User: The target is a bacterial Swt1-like HEPN domain-containing protein: MAALYVAFFCLENAVRDLISERLLERKGINWWDECVSPKIKRDVESLKVKEEKNKYHAQRSPALIGYTMFGNLAQIIINNWQEFSDLFPDQAWITSRFNDLEMSRNIIMHTGILPDIEIERIESIVRDWIRQVG

The starting binder is a nanobody: QVQLQESGGGLEQPGGSLRLSCATSGVRLLTYRLGWYRQAPGKQRELVATFISGLGTIYADFVEGRFTISRDNAKNTVYLQMNGLRPEDTAVYYCHAEVFNFRGLGLEDYWGQGTQVTVSS

Backbone model:
């Protein structure tokens, strides 16, 4: 199950890259302040402060989006829908898939095991993403 | 299907420059590492530079600021800019990706065919 955590990590980073690249291109260097909700900003700042206090281990990416999870990422996409609507068929496509990914990640974190049918669902979501975004 | 194809190798003089390119496909979404290794005759393959998902870049100590890794996601290409070339840099340079595979539920390594860099003494 450690290998599946790497898959989620890589997938989250790919989504973060898509969001940051698209919003930087379309909204400019201040996109974080302009496009991200106050709640997400506060949660991200709180996590960053906690990580800095927890010391001498490598920190996450210096970019603030690096502290977001699937739920935050879905919210950012949906709240800025006009910037992403060319890539995805509708908002429900995003919410259903990101919710499934978040639930699967939580199962692994609590039990350390994910049934084969859940692994197949994750793979299907990854394949769907590749079809839409490349 | 992960595919990696290098280009840009060749013969150069000491102090010269080369830019290596690696055209990639199938590596964008679940890639943990993407970068460059090299193998000189009679030596083991060694890291030169790599992107690591979420963590940025790592350079081998021998690079000493002379090489720069970069990428163009729109072109699905990763680059290695090599400046200040030395005879010791003579090697086959390989594009490398470490990508998660659902079939094996783990990270798998993928390698290009390699491109020869020769720095005359």
């Amino acid at each position: 199950m450690a290998a599946l955590y790497v898959a989620f990590f890589c997938l989250e980073n790919a989504v973060r890259d898509l969001i940051s690249e698209r919003l930087l291109e379309r909204k400019g260097i201040n996109w974080w302040d302009e496009c991200v909700s106050p709640k997400i900003k506060r949660d991200v700042e709180s996590l960053k402060v906690k990580e800095e206090k927890n010391k001498y281990h490598a920190q996450r990416s210096p970019a603030l989006i690096g502290y977001t999870m699937f739920g935050n990422l879905a919210q950012i996409i949906i709240n800025n829908w006009q910037e992403f609507s060319d890539l995805f068929p509708d908002q429900a496509w995003i919410t259903s898939r990101f919710n499934d990914l978040e639930m699967s990640r939580n199962i692994i974190m609590h039990t350390g095991i994910l049934p084969d049918i859940e692994i197949e669902r994750i793979e299907s979501i990854v394949r769907d993403w590749i079809r839409q975004v490349g | 299907q992960v595919q990696l194809q290098e280009s840009g190798g060749g013969l150069e003089q000491p102090g010269g420059s080369l830019r290596l390119s690696c055209a990639t496909s199938g590596v964008r979404l679940l890639t943990y590492r993407l970068g460059w290794y090299r193998q000189a005759p009679g030596k083991q393959r060694e890291l030169v530079a790599t992107f690591i998902s979420g963590l940025g870049t790592i350079y081998a100590d021998f690079v000493e600021g002379r090489f720069t890794i970069s990428r163009d996601n729109a072109k699905n290409t990763v680059y290695l800019q090599m400046n200040g070339l030395r005879p010791e840099d003579t090697a086959v340079y390989y594009c490398h990706a470490e990508v998660f595979n659902f079939r094996g539920l783990g990270l798998e390594d993928y390698w290009g065919q390699g491109t020869q860099v020769t720095v005359s003494s």

Where do they meet?

Advisor: On a largely helical surface of the target. Nanobody Leu29, Leu30 and Tyr32 in CDR1 cover a hydrophobic patch that includes target Phe9, Leu11, Val126 and Ile130. In CDR3, Phe100 lies against target Ala3, Leu4 and Ala7, and Phe102 against target Ile122, Glu123 and Val126. Numbering runs sequentially along each chain, not by an antibody scheme. All structures and binding effects here are computed, not measured.

User: What happens to the nanobody with serine in place of Thr31, lysine in place of Gly54 and tryptophan in place of Phe100?

Advisor: Predicted affinity is far lower, so the starting design remains the parent, the best so far. Thr31 and Gly54 only graze the target, whereas Phe100 rests against it. The variant cannot be placed reliably, and no single mutation can be blamed.

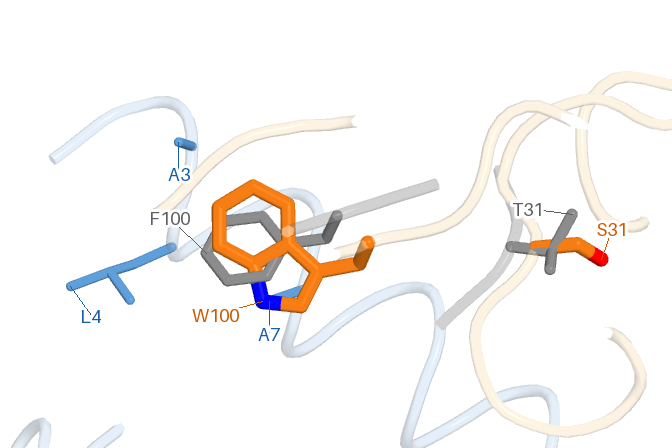
Tryptophan in place of Phe100 and serine in place of Thr31, with old side chains gray, new ones orange, and target Ala3, Leu4 and Ala7 blue. Throughout, dashed lines are the polar contacts of just the one model drawn; only those that persist from model to model count as bonds in the text.

User: And glutamine in place of Leu105?

Advisor: Predicted affinity is about the same, and the parent stays. Leucine leans on target Ile119, while glutamine only brushes it, suggesting that this contact contributes little.

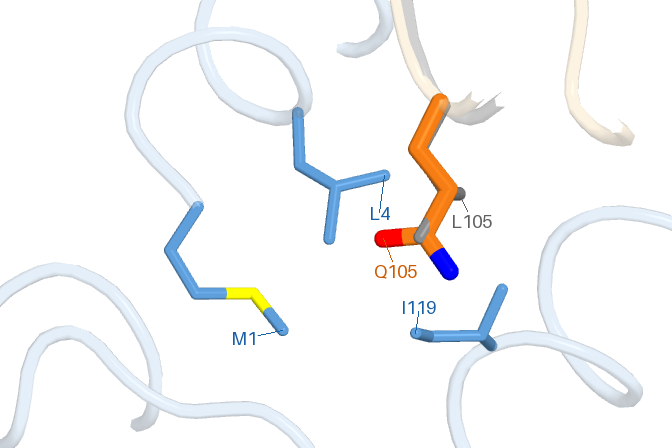
Glutamine in place of Leu105, with target Met1, Leu4 and Ile119.

User: What about tyrosine in place of Leu29?

Advisor: It is predicted to bind about equally well and is not kept. Tyrosine trades target Leu11 and Val126 for Ala14, Val133 and Gly134, and hydrogen-bonds to the Val133 backbone. The gains and losses may cancel.

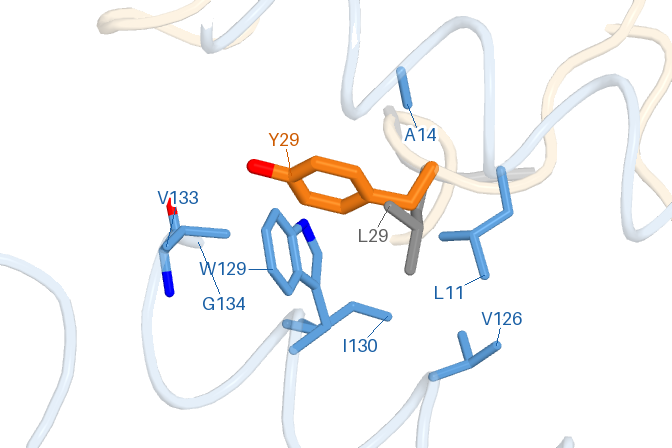
Tyrosine in place of Leu29, with target Leu11, Trp129, Ile130 and Val133.

User: Alanine in place of Leu29?

Advisor: Predicted affinity is higher, and this variant becomes the parent. Alanine gives up most of leucine's packing but still touches target Ile130, and its backbone hydrogen-bonds to that of target Leu11. A smaller side chain may let the loop settle closer.

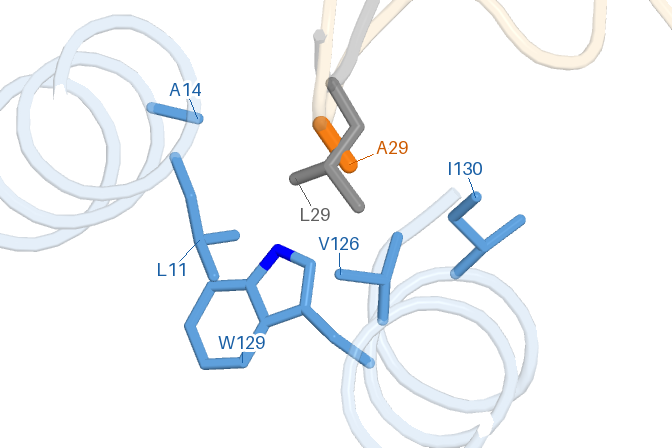
Alanine in place of Leu29, with target Leu11, Val126, Trp129 and Ile130.

User: How does tyrosine in place of Phe102 fare?

Advisor: It is predicted to bind far worse and is dropped. Phenylalanine nestles among target Ile119, Ile122, Glu123 and Val126. No dependable complex emerges with tyrosine, perhaps because its hydroxyl is costly to bury among mostly nonpolar neighbours.

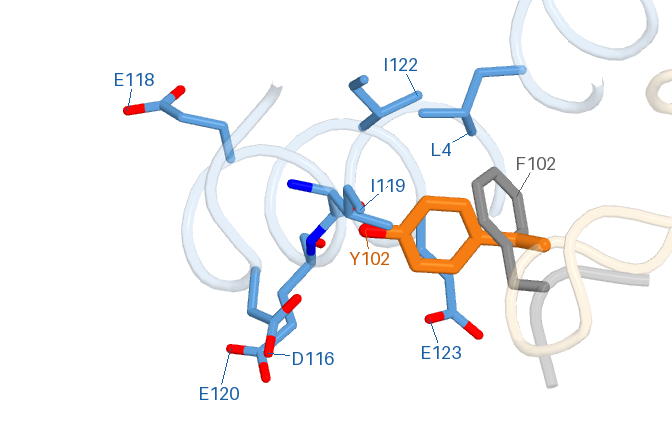
Tyrosine in place of Phe102, overlaid on the parent's pose, with target Ile119, Ile122 and Glu123.

User: And serine in place of Arg28?

Advisor: Predicted affinity hardly moves, so arginine stays. Arginine hydrogen-bonds to the target's Val133 backbone and touches its Gly134. Serine instead meets target Ile130, which nanobody Ala29 lets go. Arginine's contacts therefore seem replaceable.

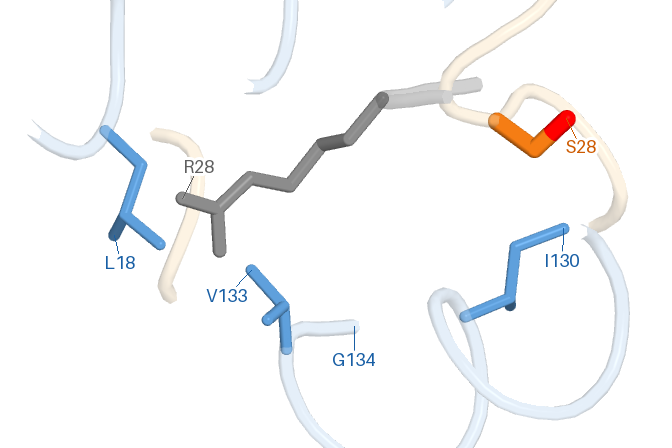
Serine in place of Arg28, with target Ile130, Val133 and Gly134.

User: Glutamine in place of Tyr32?

Advisor: Predicted affinity is much lower, and tyrosine is retained. Its ring lies against target Phe9 and Cys10. The variant's placement is uncertain, but a flexible amide probably cannot replace that broad aromatic surface.

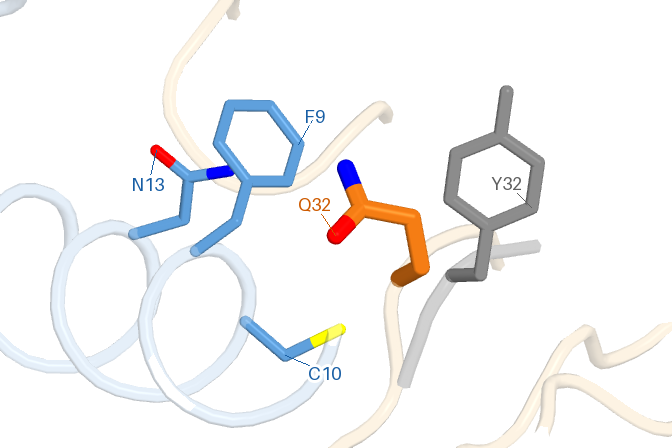
Glutamine in place of Tyr32, with target Phe9, Cys10 and Asn13.

User: What about leucine in place of Ala29, methionine in place of Leu30 and glutamine in place of Ser53?

Advisor: The combination is predicted to bind far worse and is discarded. In the parent, Ala29 bonds to the target backbone, Leu30 contacts target Ala7 and Val126, and Ser53 hydrogen-bonds to target Asn13. Restoring Leu29 undoes an earlier gain, but with three mutations and no trustworthy structure, the loss cannot be apportioned.

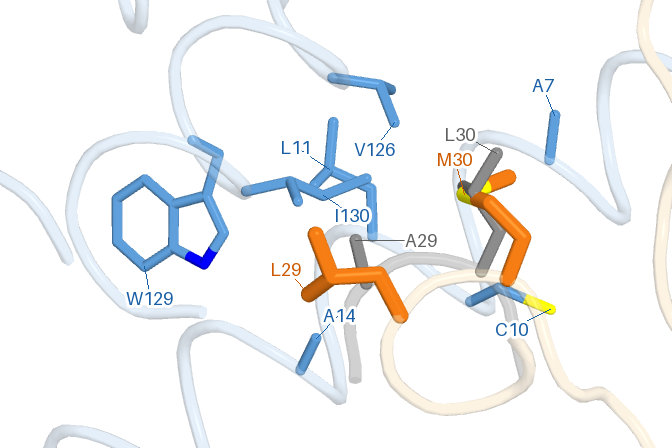
Leucine in place of Ala29 and methionine in place of Leu30, with target Ala7, Leu11 and Val126.

User: Methionine in place of Gly54?

Advisor: Predicted affinity is far lower, with no clear binding arrangement, so glycine stays. Its faint contacts with target Phe9 and Asn13 do not explain this. The loop may need glycine's backbone freedom or lack room for a long side chain.

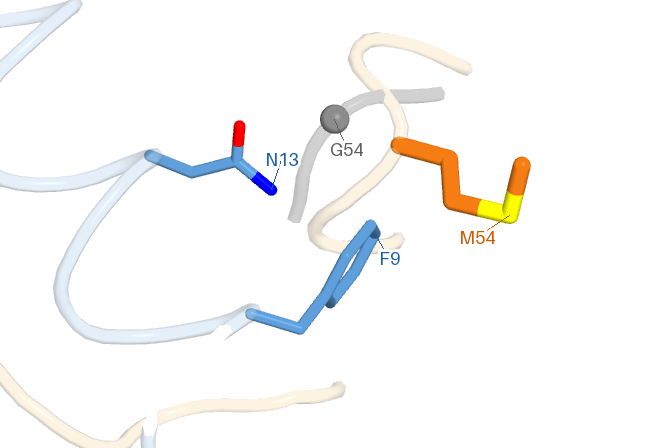
Methionine in place of Gly54, with target Phe9 and Asn13.

User: What does asparagine in place of Leu30 do?

Advisor: This variant is predicted to bind much worse and is set aside. Leucine sits against target Ala7 and Val126, while asparagine's contacts cannot be assigned. The two are similar in size, so polarity is the likely problem: those target side chains offer an amide no hydrogen bonds.

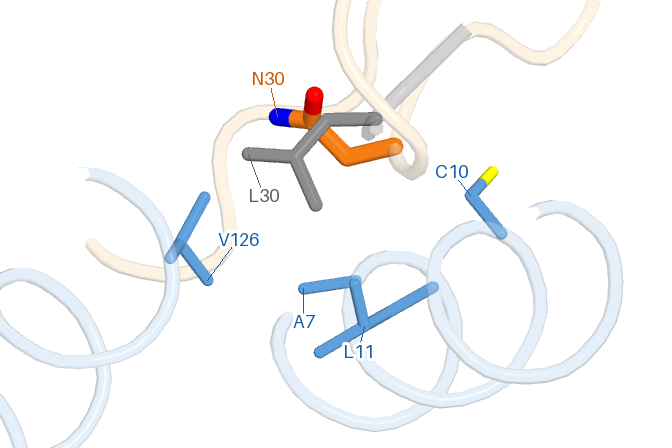
Asparagine in place of Leu30, overlaid on the parent's pose, with target Ala7, Leu11 and Val126.

User: And leucine in place of Ala29, phenylalanine in place of Leu30 and lysine in place of Arg33?

Advisor: Predicted affinity is again far lower, and the parent stands. Arg33 has no consistent target contact, while the other mutations add bulk facing target Leu11 and Val126. Crowding is plausible, though there is no reliable complex to show it.

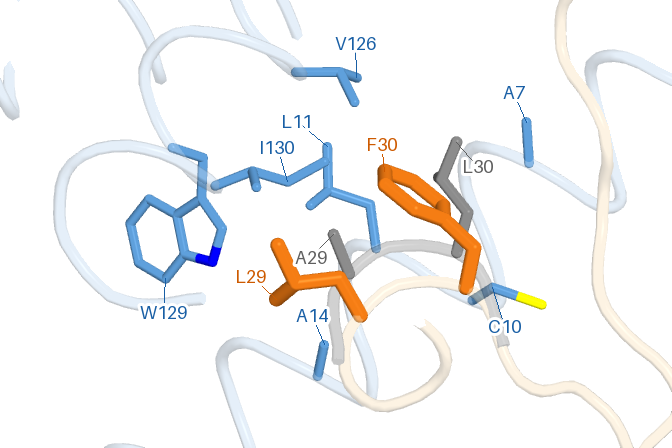
Leucine in place of Ala29 and phenylalanine in place of Leu30, with target Ala7, Leu11 and Val126.

User: Valine in place of Leu107?

Advisor: Predicted affinity is essentially unchanged, so leucine remains. Either side chain reaches target Val6. Elsewhere, nanobody Arg28 loses its contacts and Val27 takes over from Ala29 against target Ile130, at no apparent net cost.

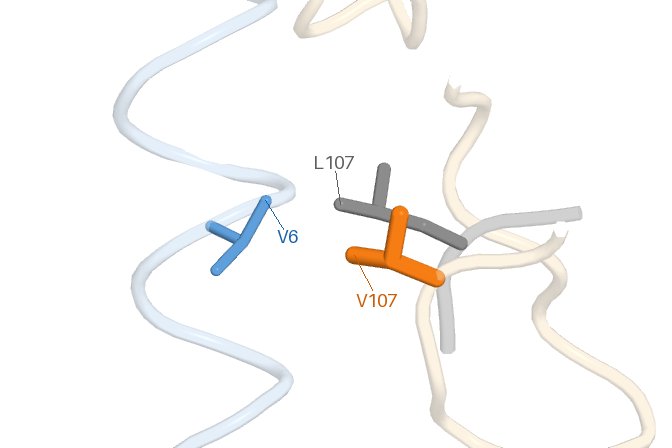
Valine in place of Leu107, with target Val6.

User: What about alanine in place of Ser53, tyrosine in place of Phe100 and leucine in place of Gly106?

Advisor: The variant is predicted to bind far worse and is not kept. It removes the serine hydroxyl near target Asn13, adds a hydroxyl to the ring covering target Ala3, Val6 and Ala7, and enlarges a glycine that skims Ala3. Its position on the target is unresolved, and any of these could contribute.

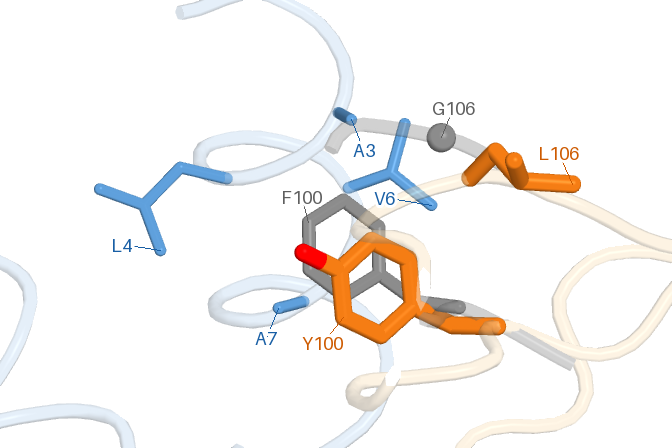
Tyrosine in place of Phe100 and leucine in place of Gly106, with target Ala3, Leu4, Val6 and Ala7.

User: Leucine in place of Phe102?

Advisor: It is predicted to bind better and becomes the parent. Leucine keeps contact with target Ile122 and Glu123 but gives up Ile119 and Val126. Nanobody Arg103 gains a salt bridge to target Glu123, and nanobody Arg28 gains backbone hydrogen bonds with target Trp129 and Gly134. The smaller nonpolar side chain may permit a shift that brings these partners together.

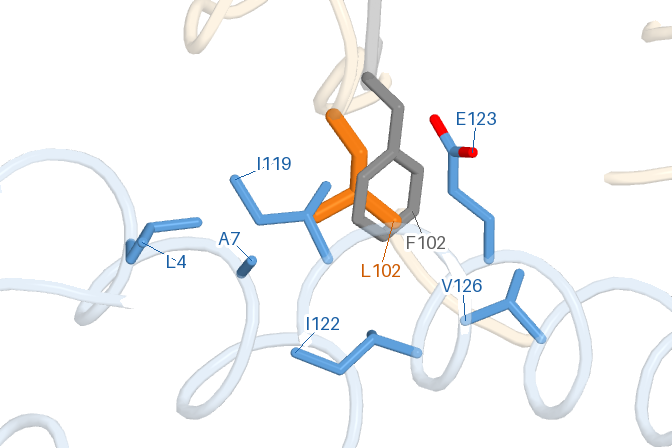
Leucine in place of Phe102, with target Ile119, Ile122, Glu123 and Val126.

User: And threonine in place of Ser53, glycine in place of Leu55 and glutamine in place of Leu105?

Advisor: Predicted affinity is higher, so all three are carried forward. Threonine preserves the hydrogen bond to target Asn13 and adds packing against its Phe9. Neither residue at position 55 steadily touches the target. Leu105 contacts target Met1 and Leu4 in this parent, and glutamine keeps only Leu4. Nanobody Arg28 loses its bond to target Val133. Threonine's extra methyl is a plausible source of the gain, but no variant isolates it.

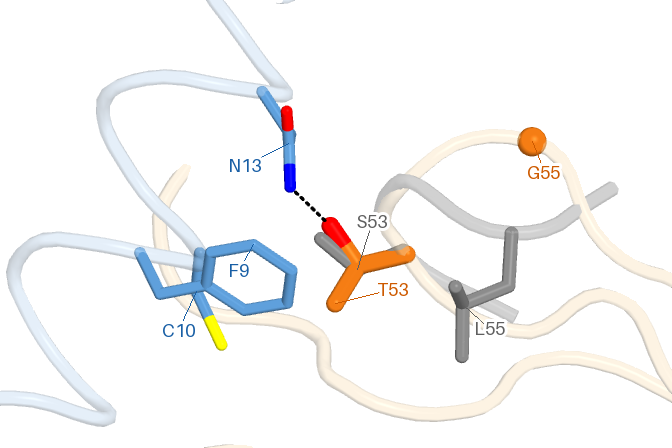
Threonine in place of Ser53 and glycine in place of Leu55, with target Phe9, Cys10 and Asn13.

User: Threonine in place of Val99?

Advisor: Predicted affinity stays about level, and the parent is retained. Neither residue consistently contacts the target. Nanobody Leu107 regains contact with target Val6, while nanobody Thr53 loses its bond to target Asn13, possibly an even trade.

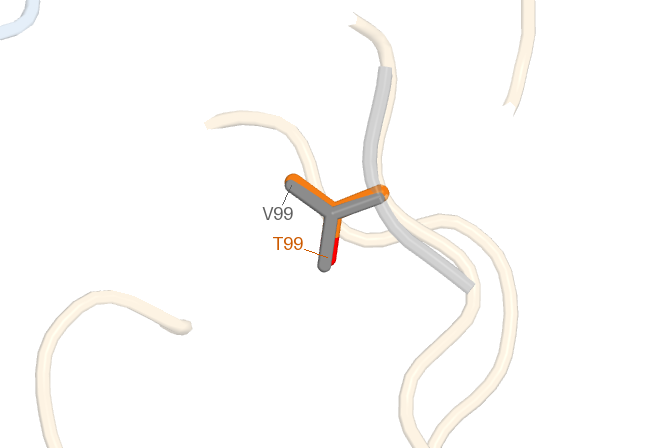
Threonine in place of Val99, with no target residue close enough to draw.

User: Which design is best overall?

Advisor: The one carrying Ala29, Thr53, Gly55, Leu102 and Gln105. It is predicted to bind far better than the start, with a confidently modelled interface: QVQLQESGGGLEQPGGSLRLSCATSGVRALTYRLGWYRQAPGKQRELVATFITGGGTIYADFVEGRFTISRDNAKNTVYLQMNGLRPEDTAVYYCHAEVFNLRGQGLEDYWGQGTQVTVSS

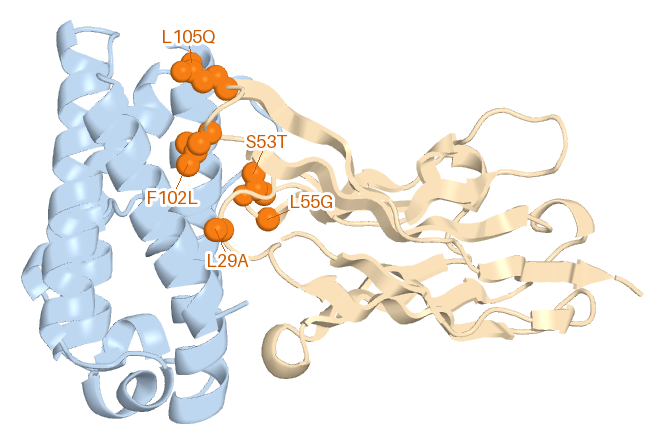
The final complex, with the target pale blue, the nanobody pale orange and side chains that differ from the start as orange spheres.

User: What does this target want from a binder?

Advisor: The predictions favor a closely fitted hydrophobic core: nanobody Leu30 against target Ala7 and Val126, aromatic Tyr32 against target Phe9 and Cys10, and Phe100 over target Ala3, Leu4, Val6 and Ala7, although Phe100 is never mutated alone. They prefer small alanine at 29 and leucine over an aromatic ring at 102.

Around that core, the favored design pairs Thr53 with target Phe9 and Asn13, Arg71 with target Asp17, Arg28 and Asn73 with target Glu21, and Arg103 with target Glu123. Nanobody positions 28, 99, 105 and 107 tolerate the substitutions tried. The predictions argue against polar amides at 30 and 32, tyrosine at 102, and long side chains in place of Gly54.